# Nanobody variants at the helix and strand of a DUF1659 protein

The starting design was a 125-residue nanobody (VHH) modelled against a DUF1659 domain-containing protein from Clostridium tyrobutyricum. All structures and binding outcomes were computed, and none came from experiment. Numbering is sequential along each chain rather than following an antibody scheme.

Target sequence: MAAVSTKVSSSLVVKVKTGVAENGDDIMKKFTVGSLVLDAQAQDILDVALGLNEVLQYPVSEIDKVDHSDVTNG

Starting nanobody: QVQLVESGGGVVQPGRSLRLSCAASGSISSFYGIGWYRQAPGKQRELVASIRIISEITNYADSVKGRFTISRDNSKNTMYLQMNSLKPEDTAVYYCYAAKLPDKRKRPLSGRFYWGQGTQVTVSS

Computed backbone of the complex, before any changes:
Amino acid sequence: MAAVSTKVSSSLVVKVKTGVAENGDDIMKKFTVGSLVLDAQAQDILDVALGLNEVLQYPVSEIDKVDHSDVTNG
Amino acid sequence: QVQLVESGGGVVQPGRSLRLSCAASGSISSFYGIGWYRQAPGKQRELVASIRIISEITNYADSVKGRFTISRDNSKNTMYLQMNSLKPEDTAVYYCYAAKLPDKRKRPLSGRFYWGQGTQVTVSS
């Protein structure tokens, strides 16, 4: 029996810059915003991030679509 | 890697005008969208104006409609915010941004935002 990977959900992970360290490096934080429909397009991801820029304390630097999959014996 | 640099901020009297500029280190024609946010001390960041690069659809916050105009000059890789009839409540740091679509060849799909360092606008009452 071969293993089967089935995508079951997607999450948005947001990264924000919260400051600059004394040595000049960016201070970053990340957090998960919620679940997305599995077929969300790249443009939808950016539209969500644009909306988040008004409600988050810090502006969005990067937004990732992270897929979650079940691995089972087929 | 894209850098954005704002200029044109300053101190003005109510009713006057300012034009903000945002110069990009690369071609702005490659972005999905560009625009301006502002943030007053102790307040949340507010979208002021945005423009979609290909469709050229603009969006404005209700508080600035009819007074502010976003525009761009692709040959100079610069976008502008014309701010007319300024009010004390327009006082804020203004940030330009550019949003880039994810590289579809990479995982995870990762959208990127580039932000300027901000320029202060102060409207003294």

The nanobody lay across a target helix, spanning Ala42 to Val55, and the following loop and strand. Its CDR3 residues Leu109, Gly111 and Phe113 made backbone hydrogen bonds with target Lys65, Ile63 and Ser61, respectively. Binder Tyr32, Tyr97, Leu101 and Phe113 rested on the helix, while framework Tyr37, Arg45 and Trp115 engaged the helix and loop. Each variant was compared with the parent sequence, the best design up to that point.

## CDR3 along the helix and strand

L101E + P108D gave much lower predicted affinity. Binder Leu101 had rested on target Ala42 and Leu46, and Pro108 on target Asp64. The variant had no reliable pose, but acids would plausibly suit neither the nonpolar patch nor the neighboring negative charge.

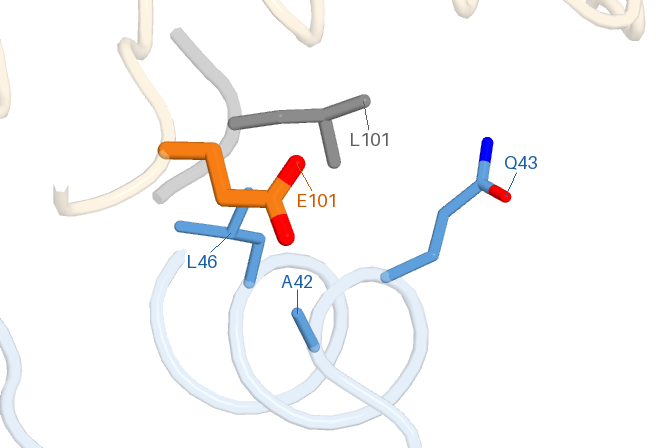
L101E beside target Ala42, Gln43 and Leu46, with the old side chain gray, the new one orange and target residues blue. These views use one predicted model apiece and draw its polar contacts as dashes; only those that persist from model to model count as bonds in the text.

With K100Q + S110R, predicted affinity was higher, and this variant became the parent sequence. Binder Ser110 had hydrogen-bonded to target Glu62 and Asp64, whereas arginine packed against both and formed salt bridges. Position 100 only grazed target Leu46 before and after. Charge pairing was therefore the likelier explanation, although neither mutation was tested alone.

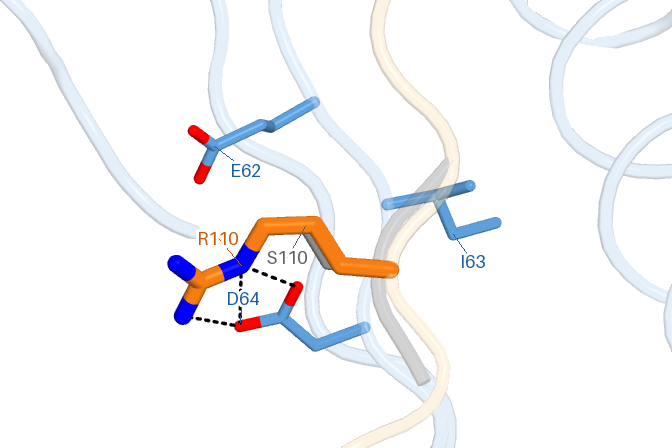
S110R with target Glu62, Ile63 and Asp64.

G33A + G111T + F113S lowered predicted affinity sharply. Binder Gly33 had been at the fringe of target Leu50, Gly111 had paired with the strand, and Phe113 had covered target Ala49, Leu50, Asn53, Val60 and Ser61. No dependable pose emerged. Losing the large aromatic ring was one possible cause, and crowding at the former glycines another.

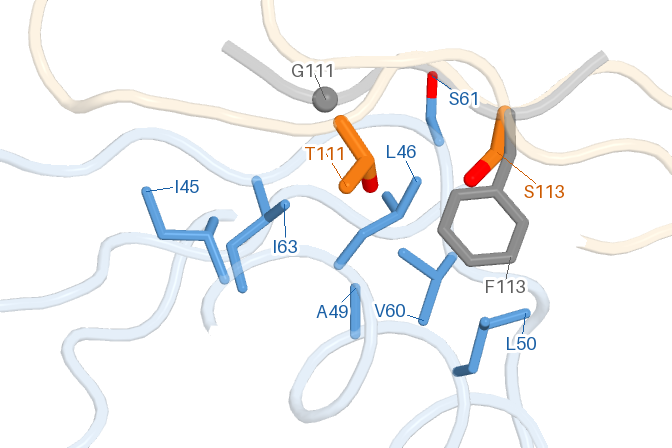
F113S and G111T laid onto the parent's pose, near target Ile45, Leu46, Ala49, Leu50, Val60, Ser61 and Ile63.

Predicted affinity was also far lower for R110Q + F113D, which could not be placed with confidence. The mutations removed the binder's positive charge beside target Glu62 and Asp64 and substituted an acid for the ring on a largely hydrophobic surface. Either could have contributed.

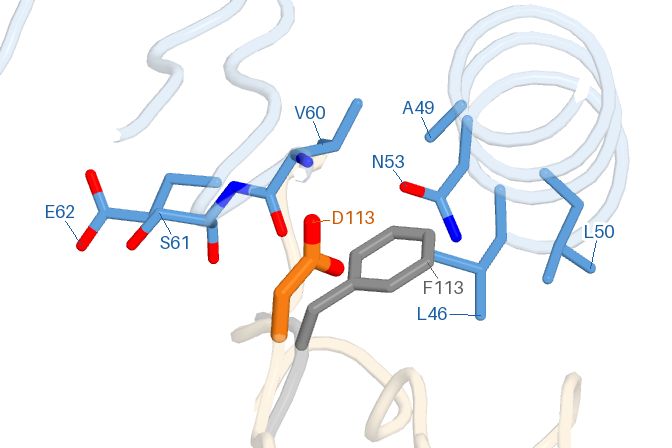
F113D laid onto the parent's pose, near target Leu46, Ala49, Leu50, Asn53, Val60, Ser61 and Glu62.

A99G + L109Q produced a large drop in predicted affinity. Binder Ala99 had touched target Leu50, but glycine made no stable contact. Gln109 kept the backbone bond to target Lys65 while losing leucine's packing on Ile45 and Lys65. Reduced nonpolar contact, or a more flexible CDR3, may have been responsible.

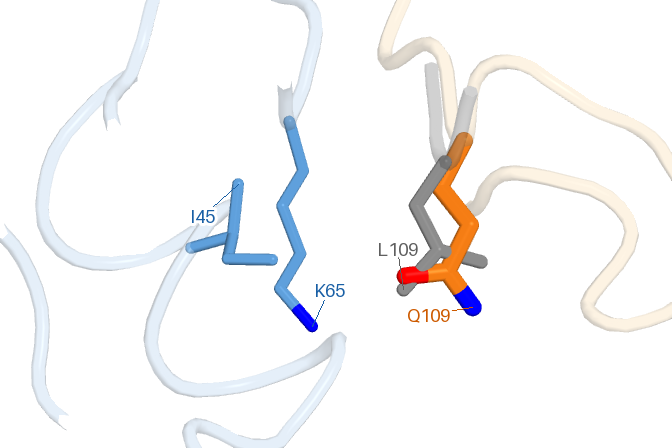
L109Q with target Ile45 and Lys65.

## CDR1 and CDR2 beside the helix

Y32D raised predicted affinity and was carried forward. In CDR1, Tyr32 had packed on target Gln43, Leu46, Asp47 and Leu50 and hydrogen-bonded to Asp47, while aspartate merely brushed Leu46. The pose shifted: binder Tyr37 and Leu47 settled onto target Leu50, and Tyr37 traded backbone bonds with Asn53 and Glu54 for one with Leu50. The gain thus seemed to come from reseating the framework rather than from a contact made by the acid.

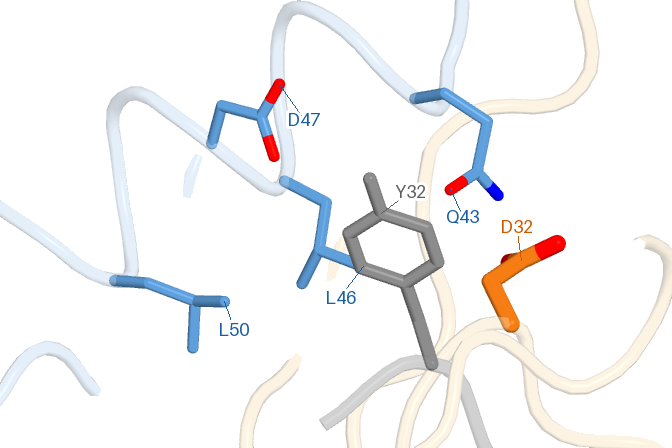
Y32D with target Gln43, Leu46, Asp47 and Leu50.

D32N + R52K left predicted affinity essentially unchanged and was not adopted. Binder Asn32 stayed at the margin of target Leu46. In CDR2, Lys52 preserved arginine's salt bridge to target Asp47 and replaced its hydrogen bond to Gln43 with packing. This suggested that either basic residue could serve there and that position 32 did not need a charge.

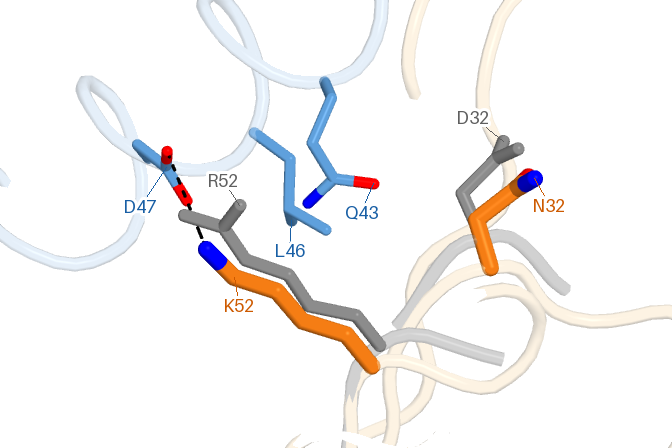
R52K and D32N with target Gln43, Leu46 and Asp47.

## The CDR3 stem and strand edge

For Y97R + G111I, predicted affinity was lower. Binder Tyr97 had packed on target Leu50, which arginine scarcely reached. Ile111 retained the backbone bond to target Ile63 and added contacts with Ile45 and Leu46, but binder Tyr37 lost its hold on Leu50 and its hydrogen bond to Asn53. The new packing apparently did not offset the losses around Leu50.

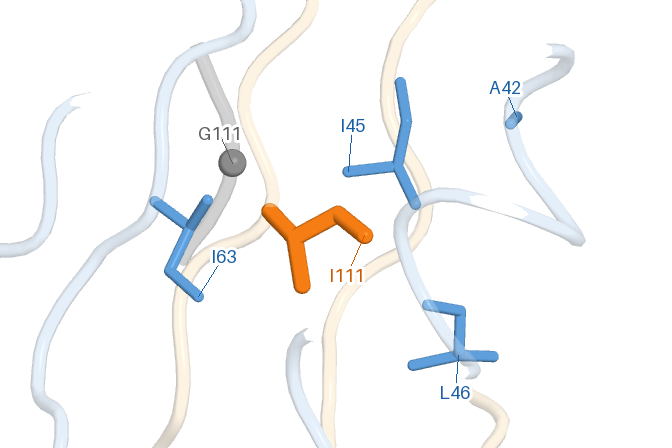
G111I with target Ala42, Ile45, Leu46 and Ile63.

L101I + L109E + R110S made little difference to predicted affinity, so the parent sequence stayed. Binder Ile101 kept target Ala42 and Leu46 but not Ile45. Glu109 lost the backbone bond to target Lys65 and approached the like-charged Asp67. Ser110 hydrogen-bonded to target Asp64, perhaps compensating, since Arg110 in this parent only packed there and no longer formed salt bridges.

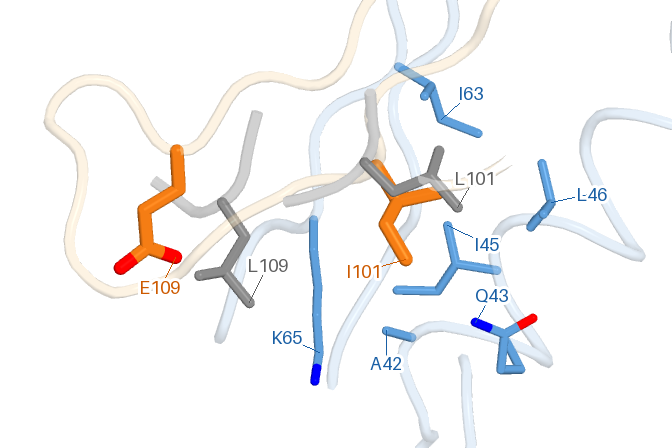
L101I and L109E with target Ala42, Gln43, Ile45, Leu46, Ile63 and Lys65.

Predicted affinity likewise held steady with R107Y + R110H, which was set aside. Binder position 107 had no persistent target contact with either side chain. His110 maintained the packing on target Asp64 and added a hydrogen bond, again suggesting that arginine was replaceable in this pose.

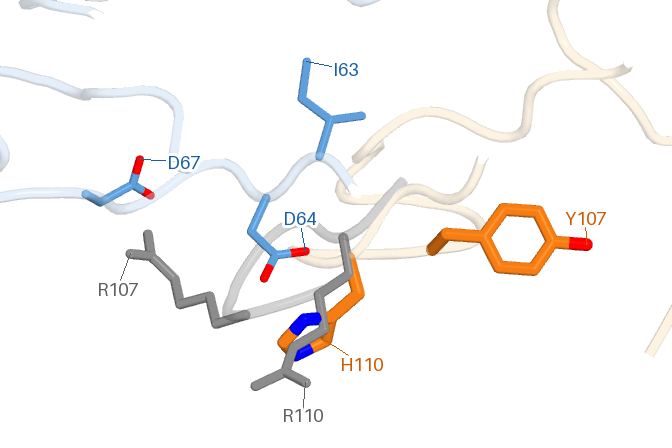
R110H and R107Y with target Ile63, Asp64 and Asp67.

L101V + P108L + L109T gave higher predicted affinity and became the parent sequence. Like leucine, binder Val101 covered target Ala42, Ile45 and Leu46. Thr109 kept the backbone bond to target Lys65, and position 108 still made no lasting contact. Binder Asp103 newly touched target Ala42, but so small a change did not clearly explain the gain or assign it to one mutation.

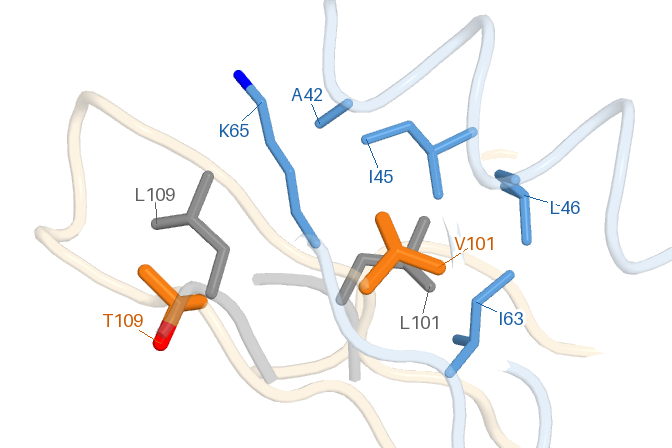
L101V and L109T with target Ala42, Ile45, Leu46, Ile63 and Lys65.

## The surface between helix and strand

A99R + R112K reduced predicted affinity greatly. Binder Ala99 had just reached target Leu46, and Arg112 had formed a salt bridge with target Glu62. The variant gave no credible pose. Because lysine conserves the charge, the bulky, charged arginine at 99 was the stronger suspect.

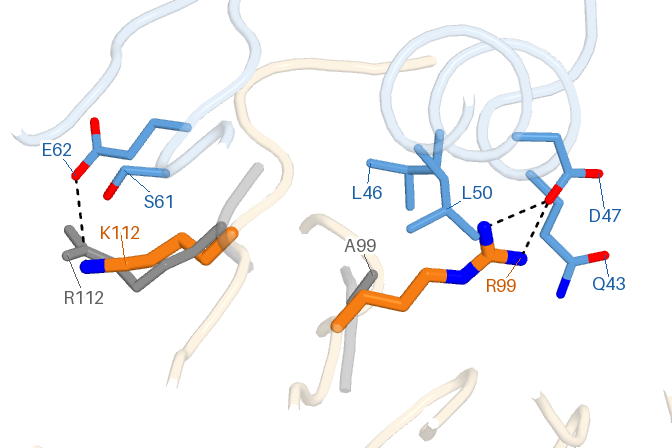
R112K and A99R with target Gln43, Leu46, Asp47, Leu50, Ser61 and Glu62.

Much lower predicted affinity also followed Y97F + R110Y + G111D. Binder Phe97 and Tyr110 preserved the packing on target Leu50 and Asp64, respectively. Asp111 kept its backbone bond but set a charge against target Ile45, and binder Val101 lost Ala42, Ile45 and Leu46. The added side chain may have pushed that part of CDR3 off the helix.

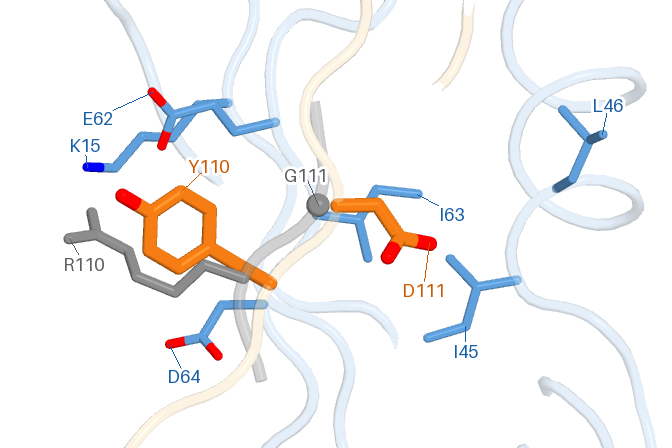
G111D and R110Y with target Lys15, Ile45, Leu46, Glu62, Ile63 and Asp64.

A99W alone made predicted affinity far lower. Where alanine had only skimmed target Leu46, tryptophan packed on Ile45, Leu46 and Ile63. However, binder Val101 lost target Ile45, and Pro102 lost Ile45 and Ile63. The ring appeared to displace its neighbors from a surface they already filled.

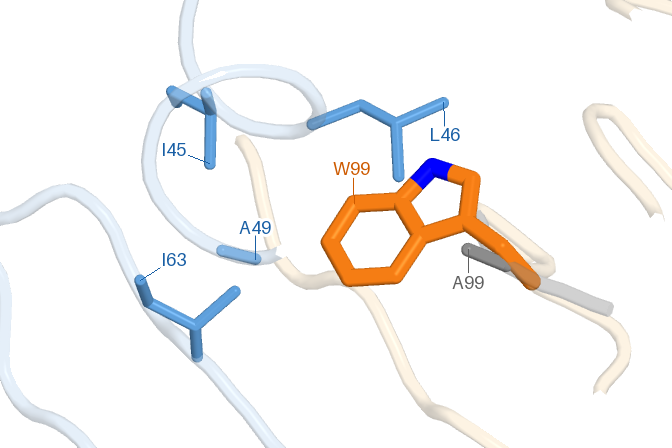
A99W with target Ile45, Leu46, Ala49 and Ile63.

With R52Y + D103M + F113L, predicted affinity fell steeply. Binder Tyr52 exchanged the salt bridge to target Asp47 for a hydrogen bond and packed on Gln43 and Leu46, while Met103 added target Ile45 to its Ala42 contact. Leu113 kept target Val60 and gained Ile63 but no longer reached Ala49 or Leu50. The lost charge pair and lost helix packing were both plausible causes.

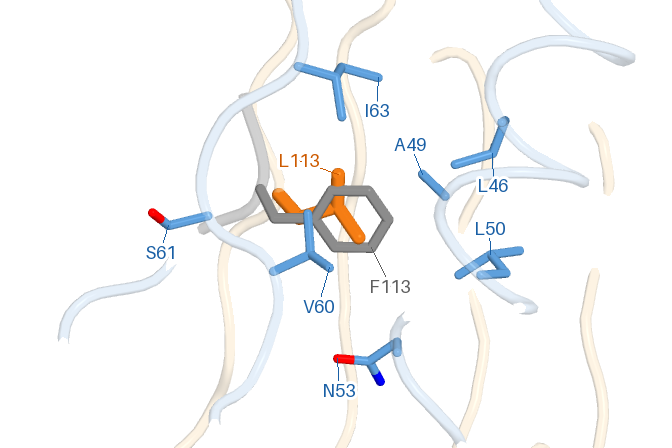
F113L with target Leu46, Ala49, Leu50, Asn53, Val60, Ser61 and Ile63.

G33L + R110H + G111Y was far lower in predicted affinity. Binder Leu33 reached target Leu46 and Leu50, His110 touched Glu62 and bonded to Asp64, and Tyr111 lay on Ile45 and Leu46. Yet binder Val101 again lost its helix contacts. As histidine at 110 had been tolerated earlier, crowding at one or both former glycines seemed more likely.

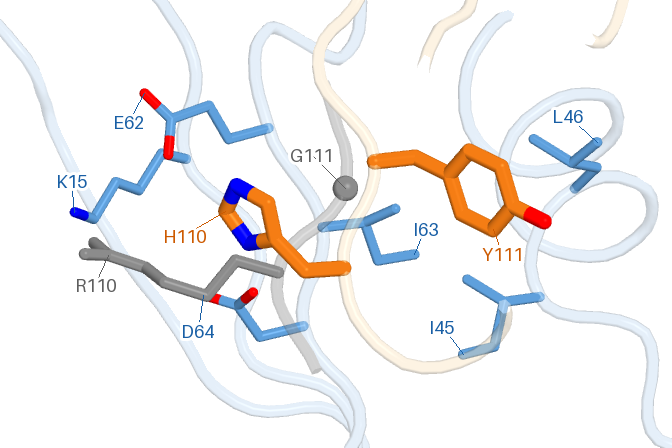
G111Y and R110H with target Lys15, Ile45, Leu46, Glu62, Ile63 and Asp64.

The single mutation F113I caused a large fall in predicted affinity. Isoleucine retained the backbone bond to target Ser61 and touched Val60 and Ile63, but gave up Ala49 and Leu50. Binder Tyr37 and Leu47 also came off target Leu50, and binder Lys104 approached the like-charged target Lys7. Hydrophobicity alone appeared insufficient without the ring's reach from strand to helix.

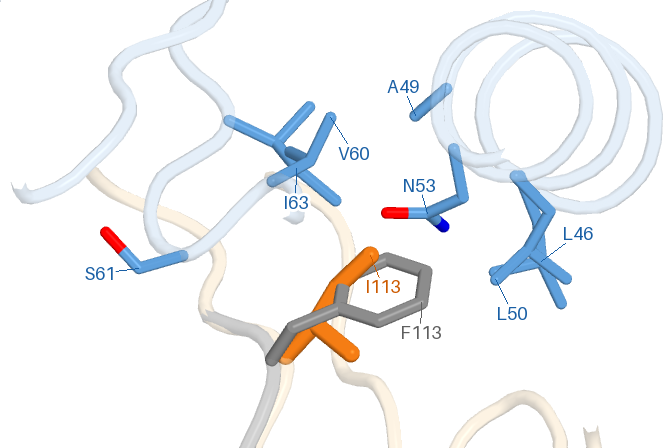
F113I with target Leu46, Ala49, Leu50, Asn53, Val60, Ser61 and Ile63.

T109I + G111N yielded much lower predicted affinity. Both binder residues kept their backbone bonds and added packing, on target Lys65 and Ile63 respectively. Meanwhile, binder Val101 lost target Ile45 and Leu46, and Pro102 lost Ile45. This pattern again suggested that a side chain at 111 disturbed nearby packing.

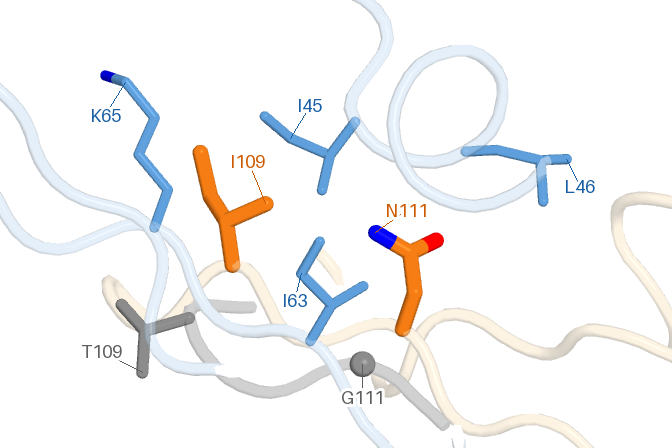
G111N and T109I with target Ile45, Leu46, Ile63 and Lys65.

Predicted affinity was far lower for A99S + F113L, which had no well-defined pose. Serine added a hydroxyl to the binder near target Leu46, and leucine removed the ring spanning Ala49, Leu50 and Val60. The outcome matched earlier substitutions at both positions without separating their effects.

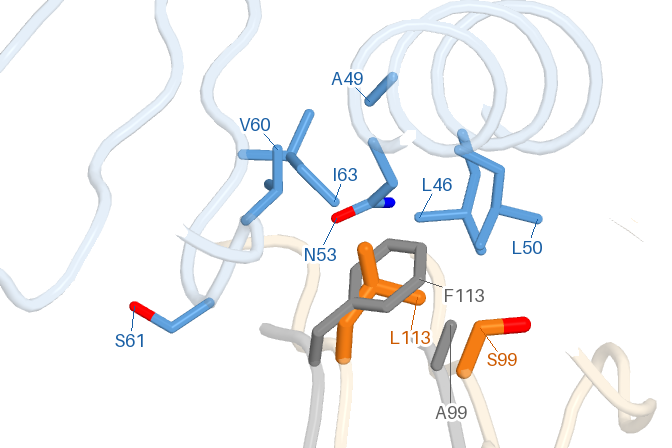
F113L and A99S with target Leu46, Ala49, Leu50, Asn53, Val60, Ser61 and Ile63.

## The interface as a whole

The best design carried Y32D + K100Q + L101V + P108L + L109T + S110R. Its predicted affinity was far higher than that of the starting nanobody, and its interface was modelled with confidence.

Best design: QVQLVESGGGVVQPGRSLRLSCAASGSISSFDGIGWYRQAPGKQRELVASIRIISEITNYADSVKGRFTISRDNSKNTMYLQMNSLKPEDTAVYYCYAAQVPDKRKRLTRGRFYWGQGTQVTVSS

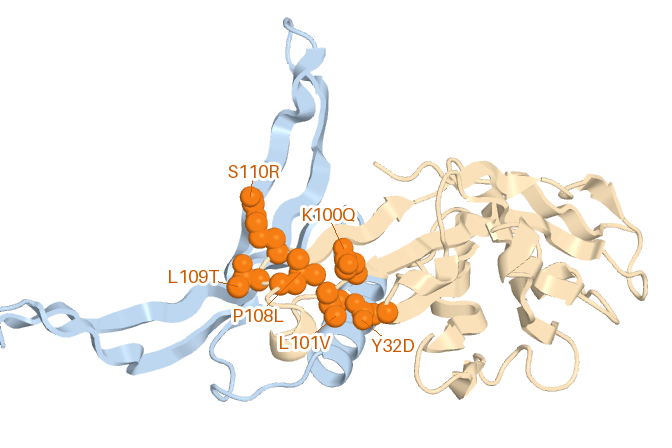
The final complex, with the target pale blue, the binder pale orange and side chains differing from the start shown as orange spheres.

The predictions favored a CDR3 paired through the backbone at 109, 111 and 113 with target Lys65, Ile63 and Ser61. Phenylalanine was preferred at binder position 113 to link strand and helix, alanine at 99, and an aliphatic residue at 101, beside Pro102, to cover target Ala42, Ile45 and Leu46. Glycine was favored at 111, although its replacements were only tested alongside other mutations.

Binder Tyr37, Leu47 and Tyr97 covered target Leu50, while Arg45 and Trp115 held the helix end and loop. Basic residues at binder positions 52 and 112 suited target Asp47 and Glu62. Position 110 accepted arginine, serine or histidine, and a short polar residue was preferred to tyrosine at 32. The predictions argued against shrinking Phe113, placing charges on the hydrophobic surface, or adding bulk at 99 and 111, where new contacts came with the loss of existing ones.